An exposed phenylalanine, on a strand near the end of the chain, sits amid the binding site on Ves, the various environmental stresses-induced protein of Reichenbachiella. Around it lie neighbouring strands and loops bearing both nonpolar and charged side chains.

Target sequence: MIIQHLKPNPSKTITWAKGTSQELFIYPPASDFQKRDFLFRISLATVEAEQSMFTPLPGIQRTLMLLEGKHTLTHEGHHTKKLLPFDQDIFQGDWQTCSRGKATNFNLMCREGAQGTLKHIGVSHSEQVVCHLVADVELIYLHTGNATCEDKRLTAGDFLMIEQQSFEQVIINCSNGCDFIQVSIFLK

Starting design, a helical minibinder of 93 residues: MREAFRRLKRIDYSRFSRDELQASRFAIGALLQGGTPAQDEQVRRLYEAFRRNPAAVVLYIILARLESGAPPDPEERELLKEAYEGLRRARRR

Predicted structure:
């Protein structure tokens, strides 16, 4: 088991019509969002207007988790979902999607060859969290709080990236409460 | 439910397509991690995979478990891990 500590790159912020999007992770590392040659991509996006339209992203499955605020996603001809903190919605990038409300979202984008899930893990006190690892790629995002994992000290915005060949677990020690997002990716 | 899990040991993974291998690992992984195991679209993909490949009985077991809502017990977890490893080996062929 190899554990990598990744810090956010602030130069990866993109402004779109009604908000911002920061690329937190893209895989493979040499791939590019504009070229559409990635398997999966993680972004943190802020919707700054009360109403906005998502840019269509053909060939991309989106898993969107609300981190801060609240909003309602309407997917024309498909479904409507109201999101409260840590609720998530799964939809196709080529759907016509509207957002109502201001929010900060954690986005997982998967192209052909990748399939993934998001899981929120929240603790309110100092506590040891056991994360069970199954997928081909596991990422653990620290949204709030401070934590340690082995010799690595995590602050909000940090990732752990874990690649493994068998069933294992990782133990994270939270100080005074944390919210984590576990991203699990299954490659074709 | 226990009878369905015993059938995991009889699965012939060589009959699985790349899509079926991925869908099966995804569903088992979600179940073992205690996350949100399936959404409507993911459930449709699992049913479609099972319809096309009757040897994909593991998908039926996973779907039955997802419908129950209960997490797997320790014996079930070990059987699911065995199935997952079989799917991984078949992927690498």
């Amino acid at each position: 088991m190899i554990i990598q500590h990744l810090k956010p790159n602030p130069s990866k912020t993109i402004t779109w019509a009604k908000g911002t999007s920061q690329e937190l992770f893209i895989y493979p590392p040499a791939s590019d969002f504009q070229k559409r040659d990635f398997l999966f991509r993680i972004s943190l996006a802020t919707v700054e207007a009360e109403q906005s339209m998502f840019t269509p992203l053909p060939g991309i499955q989106r898993t969107l988790m609300l981190l801060e605020g609240k909003h309602t996603l309407t997917h024309e001809g498909h479904h409507t979902k109201k999101l409260l903190p840590f609720d998530q919605d799964i939809f196709q990038g080529d759907w016509q999607t509207c957002s109502r409300g201001k929010a900060t979202n954690f986005n997982l984008m998967c192209r052909e060859g990748a399939q993934g899930t998001l899981k929120h893990i929240g603790v309110s006190h100092s506590e040891q969290v056991v994360c069970h690892l199954v997928a081909d790629v596991e990422l653990i995002y620290l949204h709030t709080g401070n934590a340690t994992c082995e010799d690595k000290r995590l602050t909000a915005g940090d990732f752990l990236m874990i690649e493994q060949q068998s069933f294992e677990q990782v133990i994270i020690n939270c100080s005074n409460g944390c919210d984590f997002i576990q991203v699990s990716i299954f490659l074709k | 439910m226990r009878e369905a899990f015993r059938r995991l040991k009889r699965i012939d993974y060589s009959r699985f397509s790349r899509d079926e291998l991925q869908a099966s690992r995804f569903a088992i992984g979600a179940l073992l991690q205690g996350g949100t195991p399936a959404q409507d679209e993911q459930v449709r993909r699992l049913y479609e995979a099972f319809r096309r490949n009757p040897a994909a009985v593991v998908l039926y077991i996973i779907l039955a478990r997802l419908e129950s809502g209960a997490p797997p017990d320790p014996e079930e977890r070990e059987l699911l891990k065995e199935a997952y490893e079989g799917l991984r080996r078949a992927r690498r062929r």

That phenylalanine is the target's F186, and the binder faces its surroundings with helices 2, 3 and 5. Every structure and outcome here comes from computation, and none from experiment. Each variant edits the binder and is compared with the baseline, the best design so far.

What does G34->Y do to a loop glycine that only grazes target K119?

Result: The variant is predicted to bind much more weakly, with no reliable placement on the target. The loop may need glycine's flexibility, or lack room for a ring.

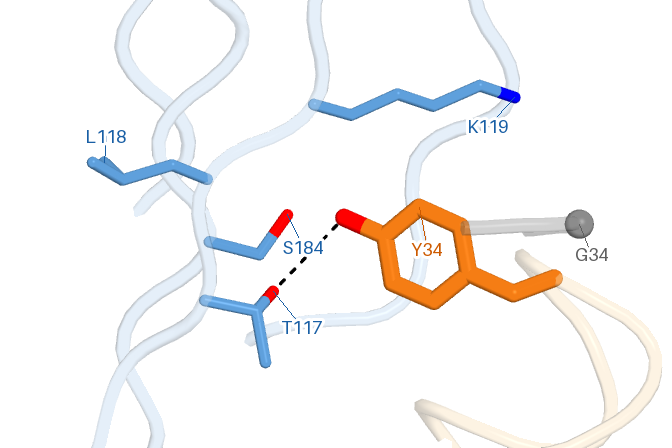
G34->Y near target T117, K119 and S184, with the old side chain gray, the new one orange and target residues blue. Dashes in these pictures mark polar contacts in a single prediction; the text follows the consensus of the predictions, so the two can differ.

How does R25->F + L32->R + G35->A fare? In helix 2, R25 forms a salt bridge with target D136 and hydrogen-bonds to the backbone of target L187, while L32 rests on target F167. Loop residue G35 skims target K119.

Result: Predicted binding is far weaker, and the docking is uncertain. Losing a salt bridge and placing a charge against an aromatic ring are both plausible causes.

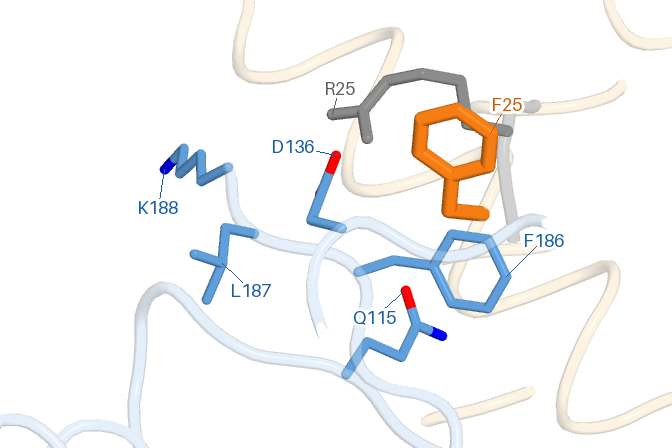
R25->F, overlaid on the baseline pose, near target D136, F186 and L187.

Does G86->A matter, at a helix 5 position with no lasting target contact?

Result: The variant is predicted to bind more tightly and becomes the baseline. A86 has no steady partner either, so contacts do not explain the gain. Alanine favors helices more than glycine does and may steady this one.

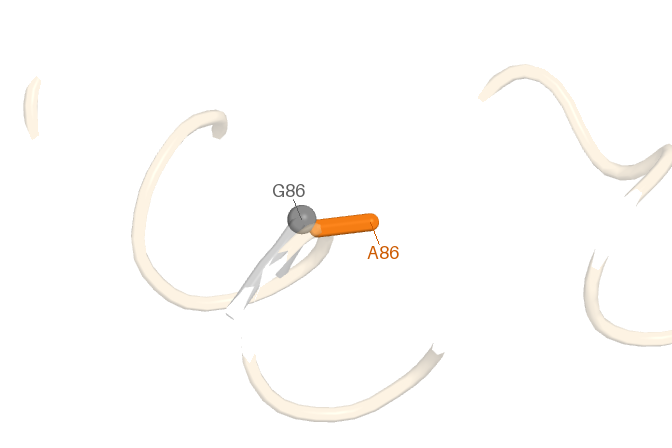
G86->A, with no target residue near enough to draw.

What follows from A23->I + R45->D + R91->K? A23 in helix 2 brushes target Q115, and R45 in helix 3 brushes target Q61 and Q92. R91 in helix 5 pairs with target D136 and hydrogen-bonds to the backbone of target K188.

Result: The model expects much weaker binding and finds no convincing complex. Lysine keeps the charge but may miss arginine's forked hydrogen bonds, though either other edit could be responsible.

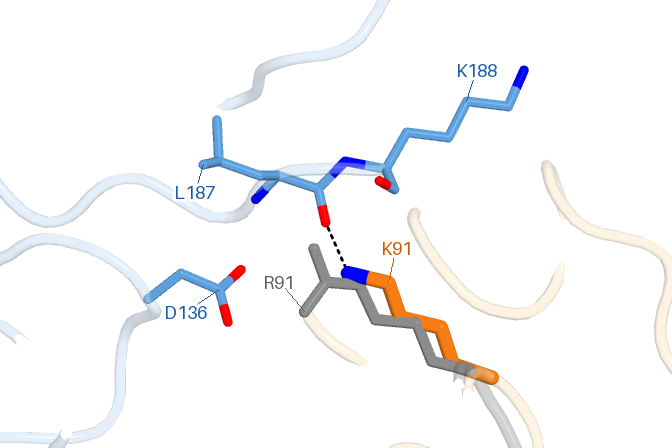
R91->K beside target D136, L187 and K188.

What happens when K81->E reverses the charge of a helix 5 lysine lying against target F167?

Result: This variant is predicted to bind far more weakly, without a dependable pose. Lysine's long, positively tipped chain probably suits the electron-rich ring better than a carboxylate does.

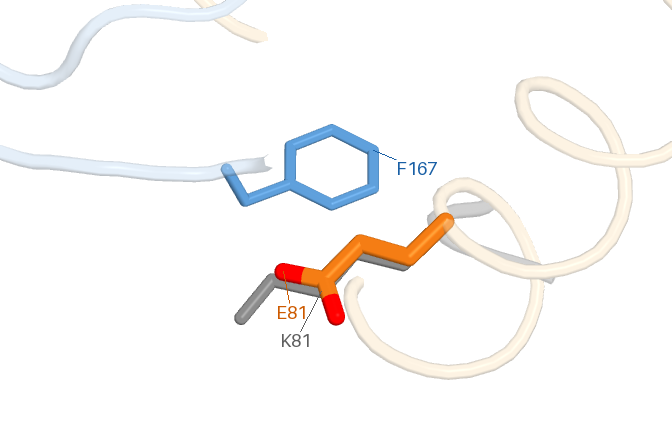
K81->E, overlaid on the baseline pose, beside target F167.

What comes of R18->W + F26->S + L32->M, all in helix 2? R18 touches target K188 and bonds to its backbone, F26 covers target Q115, G116, T117 and F186, and L32 meets target V134 and F167.

Result: Much weaker binding is predicted, and no placement is trustworthy. Serine cannot cover a strand surface as phenylalanine does, which makes it a likely, though unisolated, cause.

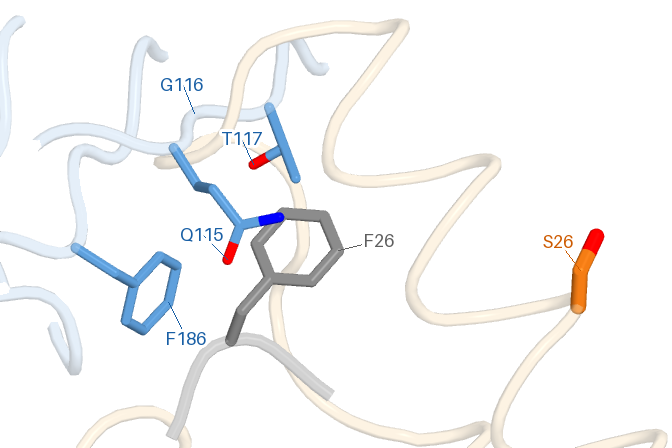
F26->S, overlaid on the baseline pose, near target Q115, G116, T117 and F186.

How about Q22->D + F26->E + R45->I? Q22 in helix 2 lies against target Q115, L187 and K188 and hydrogen-bonds to the target backbone at G113 and F186. F26 covers the patch around target F186, and R45 skims target Q61 and Q92.

Result: The design is expected to bind far more weakly and has no clear docking. Burying new carboxylates against backbone and nonpolar groups would probably be costly.

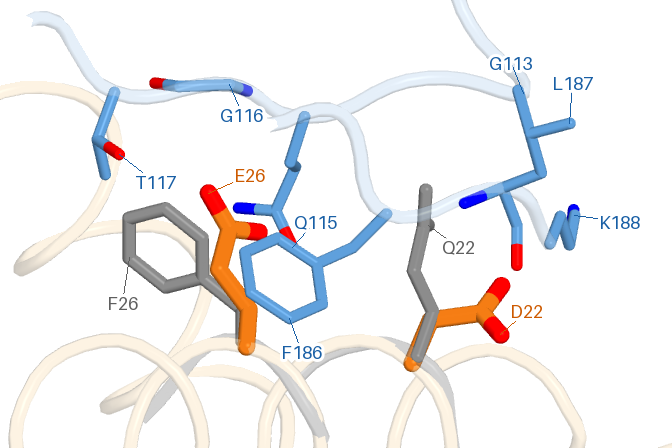
Q22->D + F26->E, overlaid on the baseline pose, near target Q115, F186 and K188.

What is the effect of G29->A + K81->R? G29 in helix 2 lightly touches target V134 and F186, and K81 leans on target F167.

Result: Though both edits are conservative, predicted binding is much weaker and the pose unresolved. Even a methyl group may crowd the helix's close approach, or arginine may fit the ring poorly.

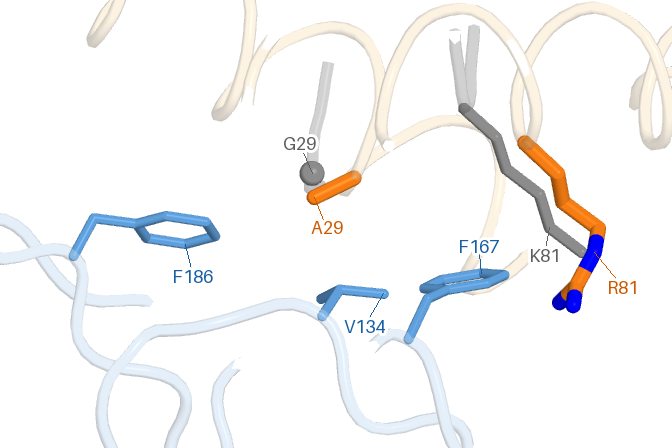
G29->A + K81->R near target V134, F167 and F186.

Where does R25->D + E41->T + R91->V lead? Both arginines form salt bridges with target D136, while E41 in helix 3 hydrogen-bonds to target Q92 and touches target W95.

Result: It is predicted to bind far more weakly, with no credible arrangement. Target D136 loses both partners and would face a like charge, a likely penalty, although E41->T may contribute.

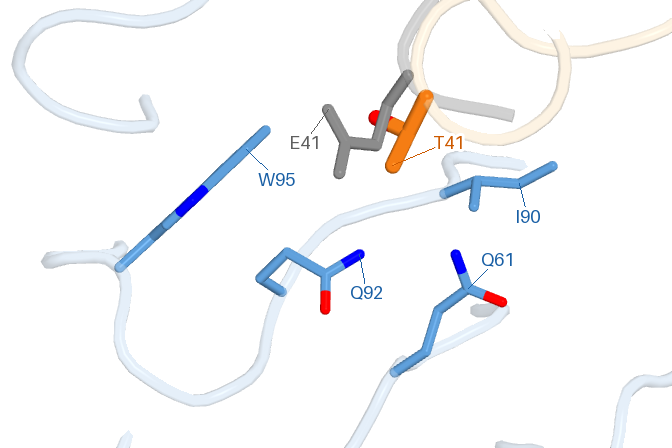
E41->T, overlaid on the baseline pose, near target Q92 and W95.

What does D19->E + Q22->T + E85->W bring? D19 in helix 2 pairs with target K188 close to the like charge of target E112. Q22 bonds to the target backbone, and E85 in helix 5 touches target F167.

Result: Computed binding is much weaker, and the complex is uncertain. Short, branched threonine may suit the helix poorly, or glutamate may reach nearer target E112, but the edits cannot be separated.

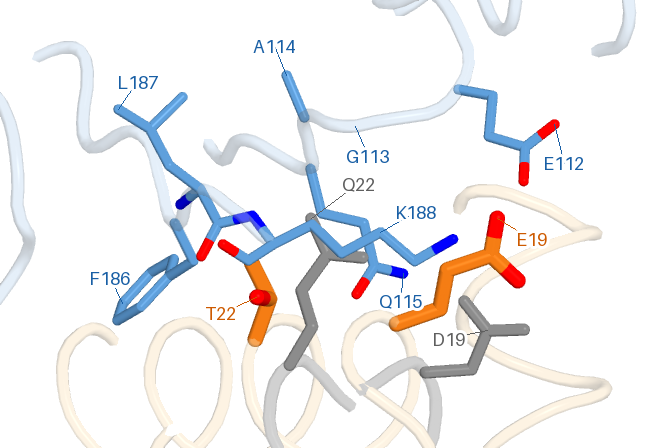
Q22->T + D19->E, overlaid on the baseline pose, near target E112, Q115 and K188.

What if Q22->Y alone replaces the glutamine that bonds to the backbone of target G113 and F186?

Result: The variant is predicted to bind about as tightly, so the baseline stays. Y22 bonds instead to the backbone of target A114 and Q115, and lies against both as well as target L187 and K188. One set of contacts apparently offsets the other.

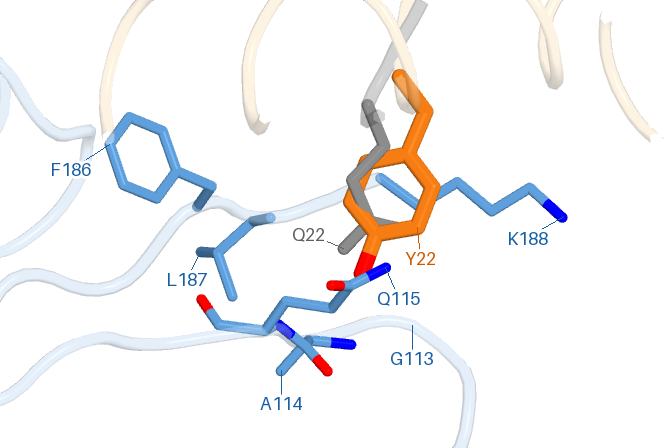
Q22->Y among target A114, Q115, L187 and K188.

How does S24->A + Q39->F compare? S24 in helix 2 has no regular target partner, while Q39 in helix 3 touches target I90 and bonds to its backbone.

Result: The design is predicted to bind much more tightly, and both edits enter the baseline. F39 settles on target T117 and F186. Binder G34 and T36 now engage target K119, and binder A38 meets target Q88, while binder F26 loses target G116 and binder Y84 stops packing against target V134. The new ring may help, but so may A24, which has no steady contact yet could stabilize its helix.

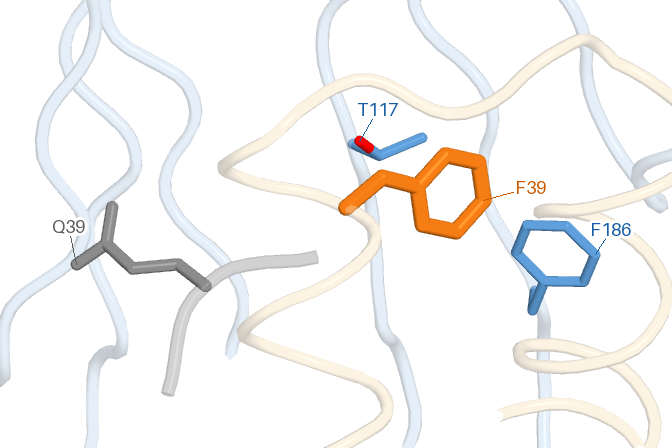
Q39->F near target T117 and F186, with the old binder overlaid on the new pose.

What does R91->E do where arginine pairs with target D136, bonds to the backbone of target L187 and touches target K188?

Result: Far weaker binding is predicted, with no secure pose. This single edit suggests that trading attraction to target D136 for repulsion is poorly tolerated.

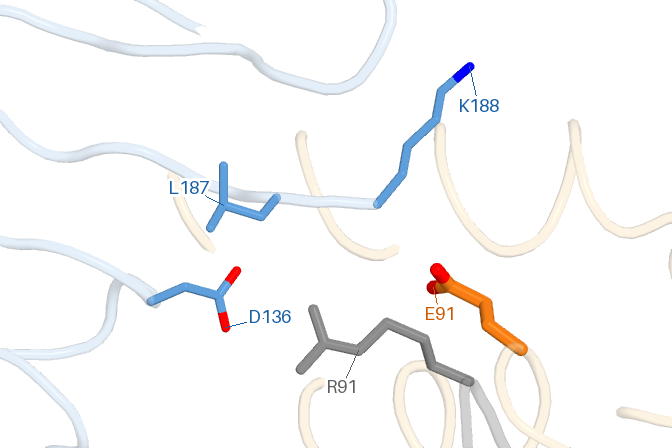
R91->E beside target D136, L187 and K188.

What about L32->N + F39->Y + Q42->Y? L32 contacts target V134 and F167, and F39 contacts target T117 and F186. Q42 in helix 3 touches target I90 and bonds to the backbone of target G116.

Result: The variant is expected to bind much more weakly and cannot be placed reliably. Polar groups at 32 and 39 may spoil nonpolar packing, or Y42 may be too bulky.

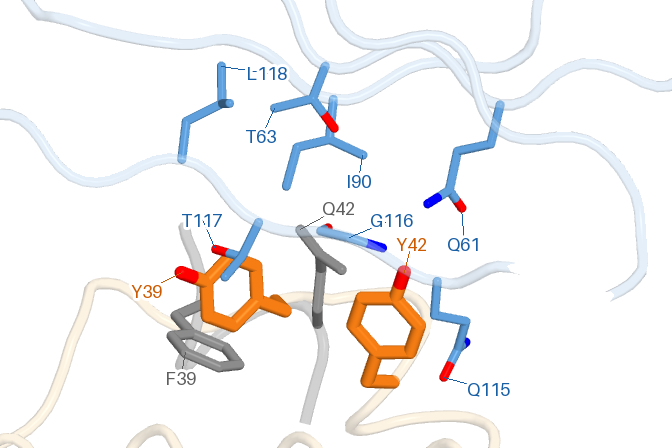
Q42->Y + F39->Y, overlaid on the baseline pose, near target I90, G116 and T117.

How does Q42->R + R91->A turn out? Q42 spans target I90 and G116, and R91 holds its salt bridge to target D136.

Result: Predicted binding is far weaker, and the docking is doubtful. Alanine cannot keep the salt bridge, which may suffice as a cause, though arginine could also crowd position 42.

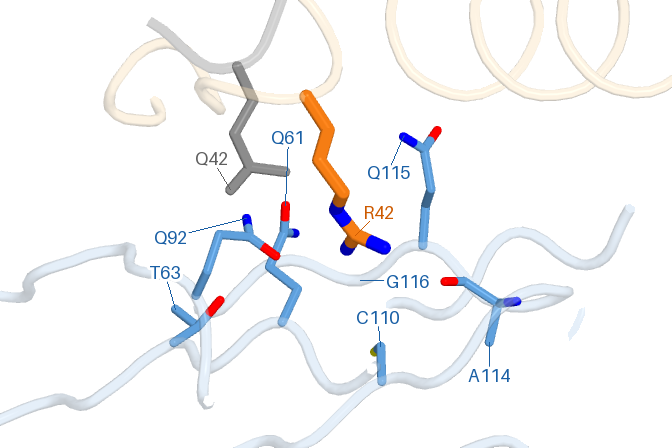
Q42->R, overlaid on the baseline pose, near target T63, Q115 and G116.

What happens with Q22->L + F39->Q + D40->A? Q22 touches target Q115, L187 and K188 and bonds to the backbone of target F186. F39 rests on target T117 and F186, and D40 in helix 3 has no lasting partner.

Result: The variant is predicted to bind more tightly and becomes the baseline. L22 gives up the hydrogen bond but nestles against target Q115, F186, L187 and K188, while the restored Q39 only skims target T117. Binder F26 regains target G116, binder Q42 bonds to target T117, and binder R45 bonds to the backbone of target I90, though binder G34 loses its bond to target K119. Leucine's packing or alanine's helix preference may explain the gain. A ring at 39 is evidently dispensable in this setting.

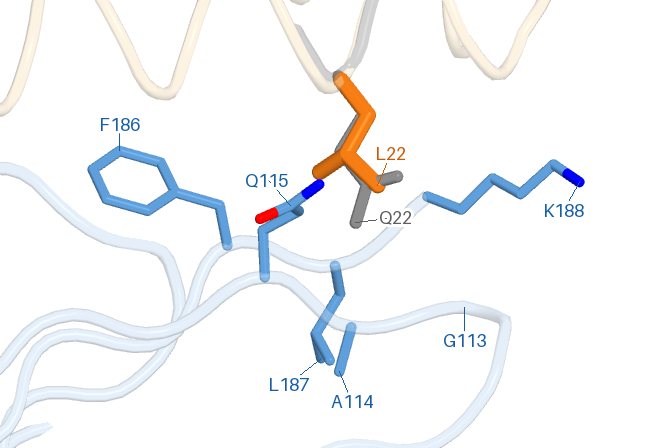
Q22->L among target Q115, F186, L187 and K188.

What follows from L22->Y + G29->M + K81->W? L22 lies against target Q115 and F186 through K188, G29 grazes target V134 and F186, and K81 leans on target F167.

Result: The design is predicted to bind much more weakly, with no well-defined complex. Tyrosine at 22 was tolerated earlier, so added bulk at 29 or 81 seems the likelier cause.

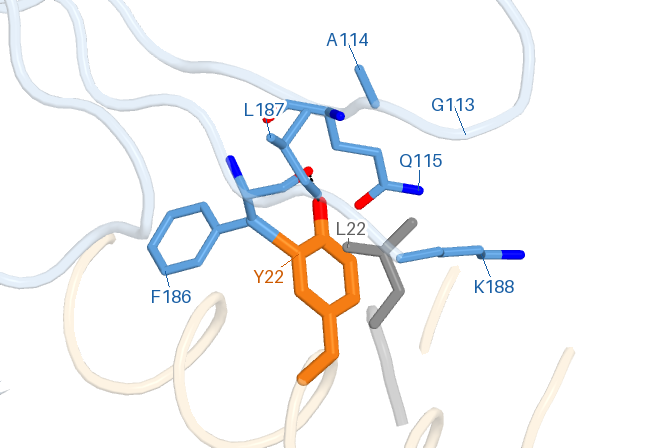
L22->Y near target Q115, F186, L187 and K188.

The best design carries Q22->L + S24->A + D40->A + G86->A and is predicted to bind much more tightly than the start.

Its sequence: MREAFRRLKRIDYSRFSRDELLAARFAIGALLQGGTPAQAEQVRRLYEAFRRNPAAVVLYIILARLESGAPPDPEERELLKEAYEALRRARRR

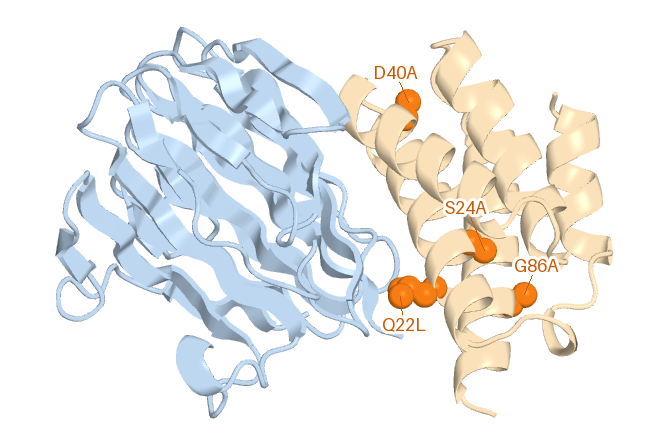
The final complex, with the target pale blue, the binder pale orange and side chains that differ from the start as orange spheres.

The predictions favor a binder that covers target F186 and its neighbours with nonpolar side chains at 22 and 26, and surrounds target F167 with binder L32, K81 and Y84. They favor arginines at 25 and 91 facing target D136, an acid at 19 for target K188, and glutamines at 33 and 42 that hydrogen-bond to the strands. Alanine away from the interface helps at 86, and possibly at 24 and 40.

They disfavor glutamate at binder positions 81 and 91 and tyrosine in place of binder G34. On the less certain evidence of combined edits, they also argue against enlarging binder G29, placing short polar residues at 22, or putting polar side chains at 26 and 32.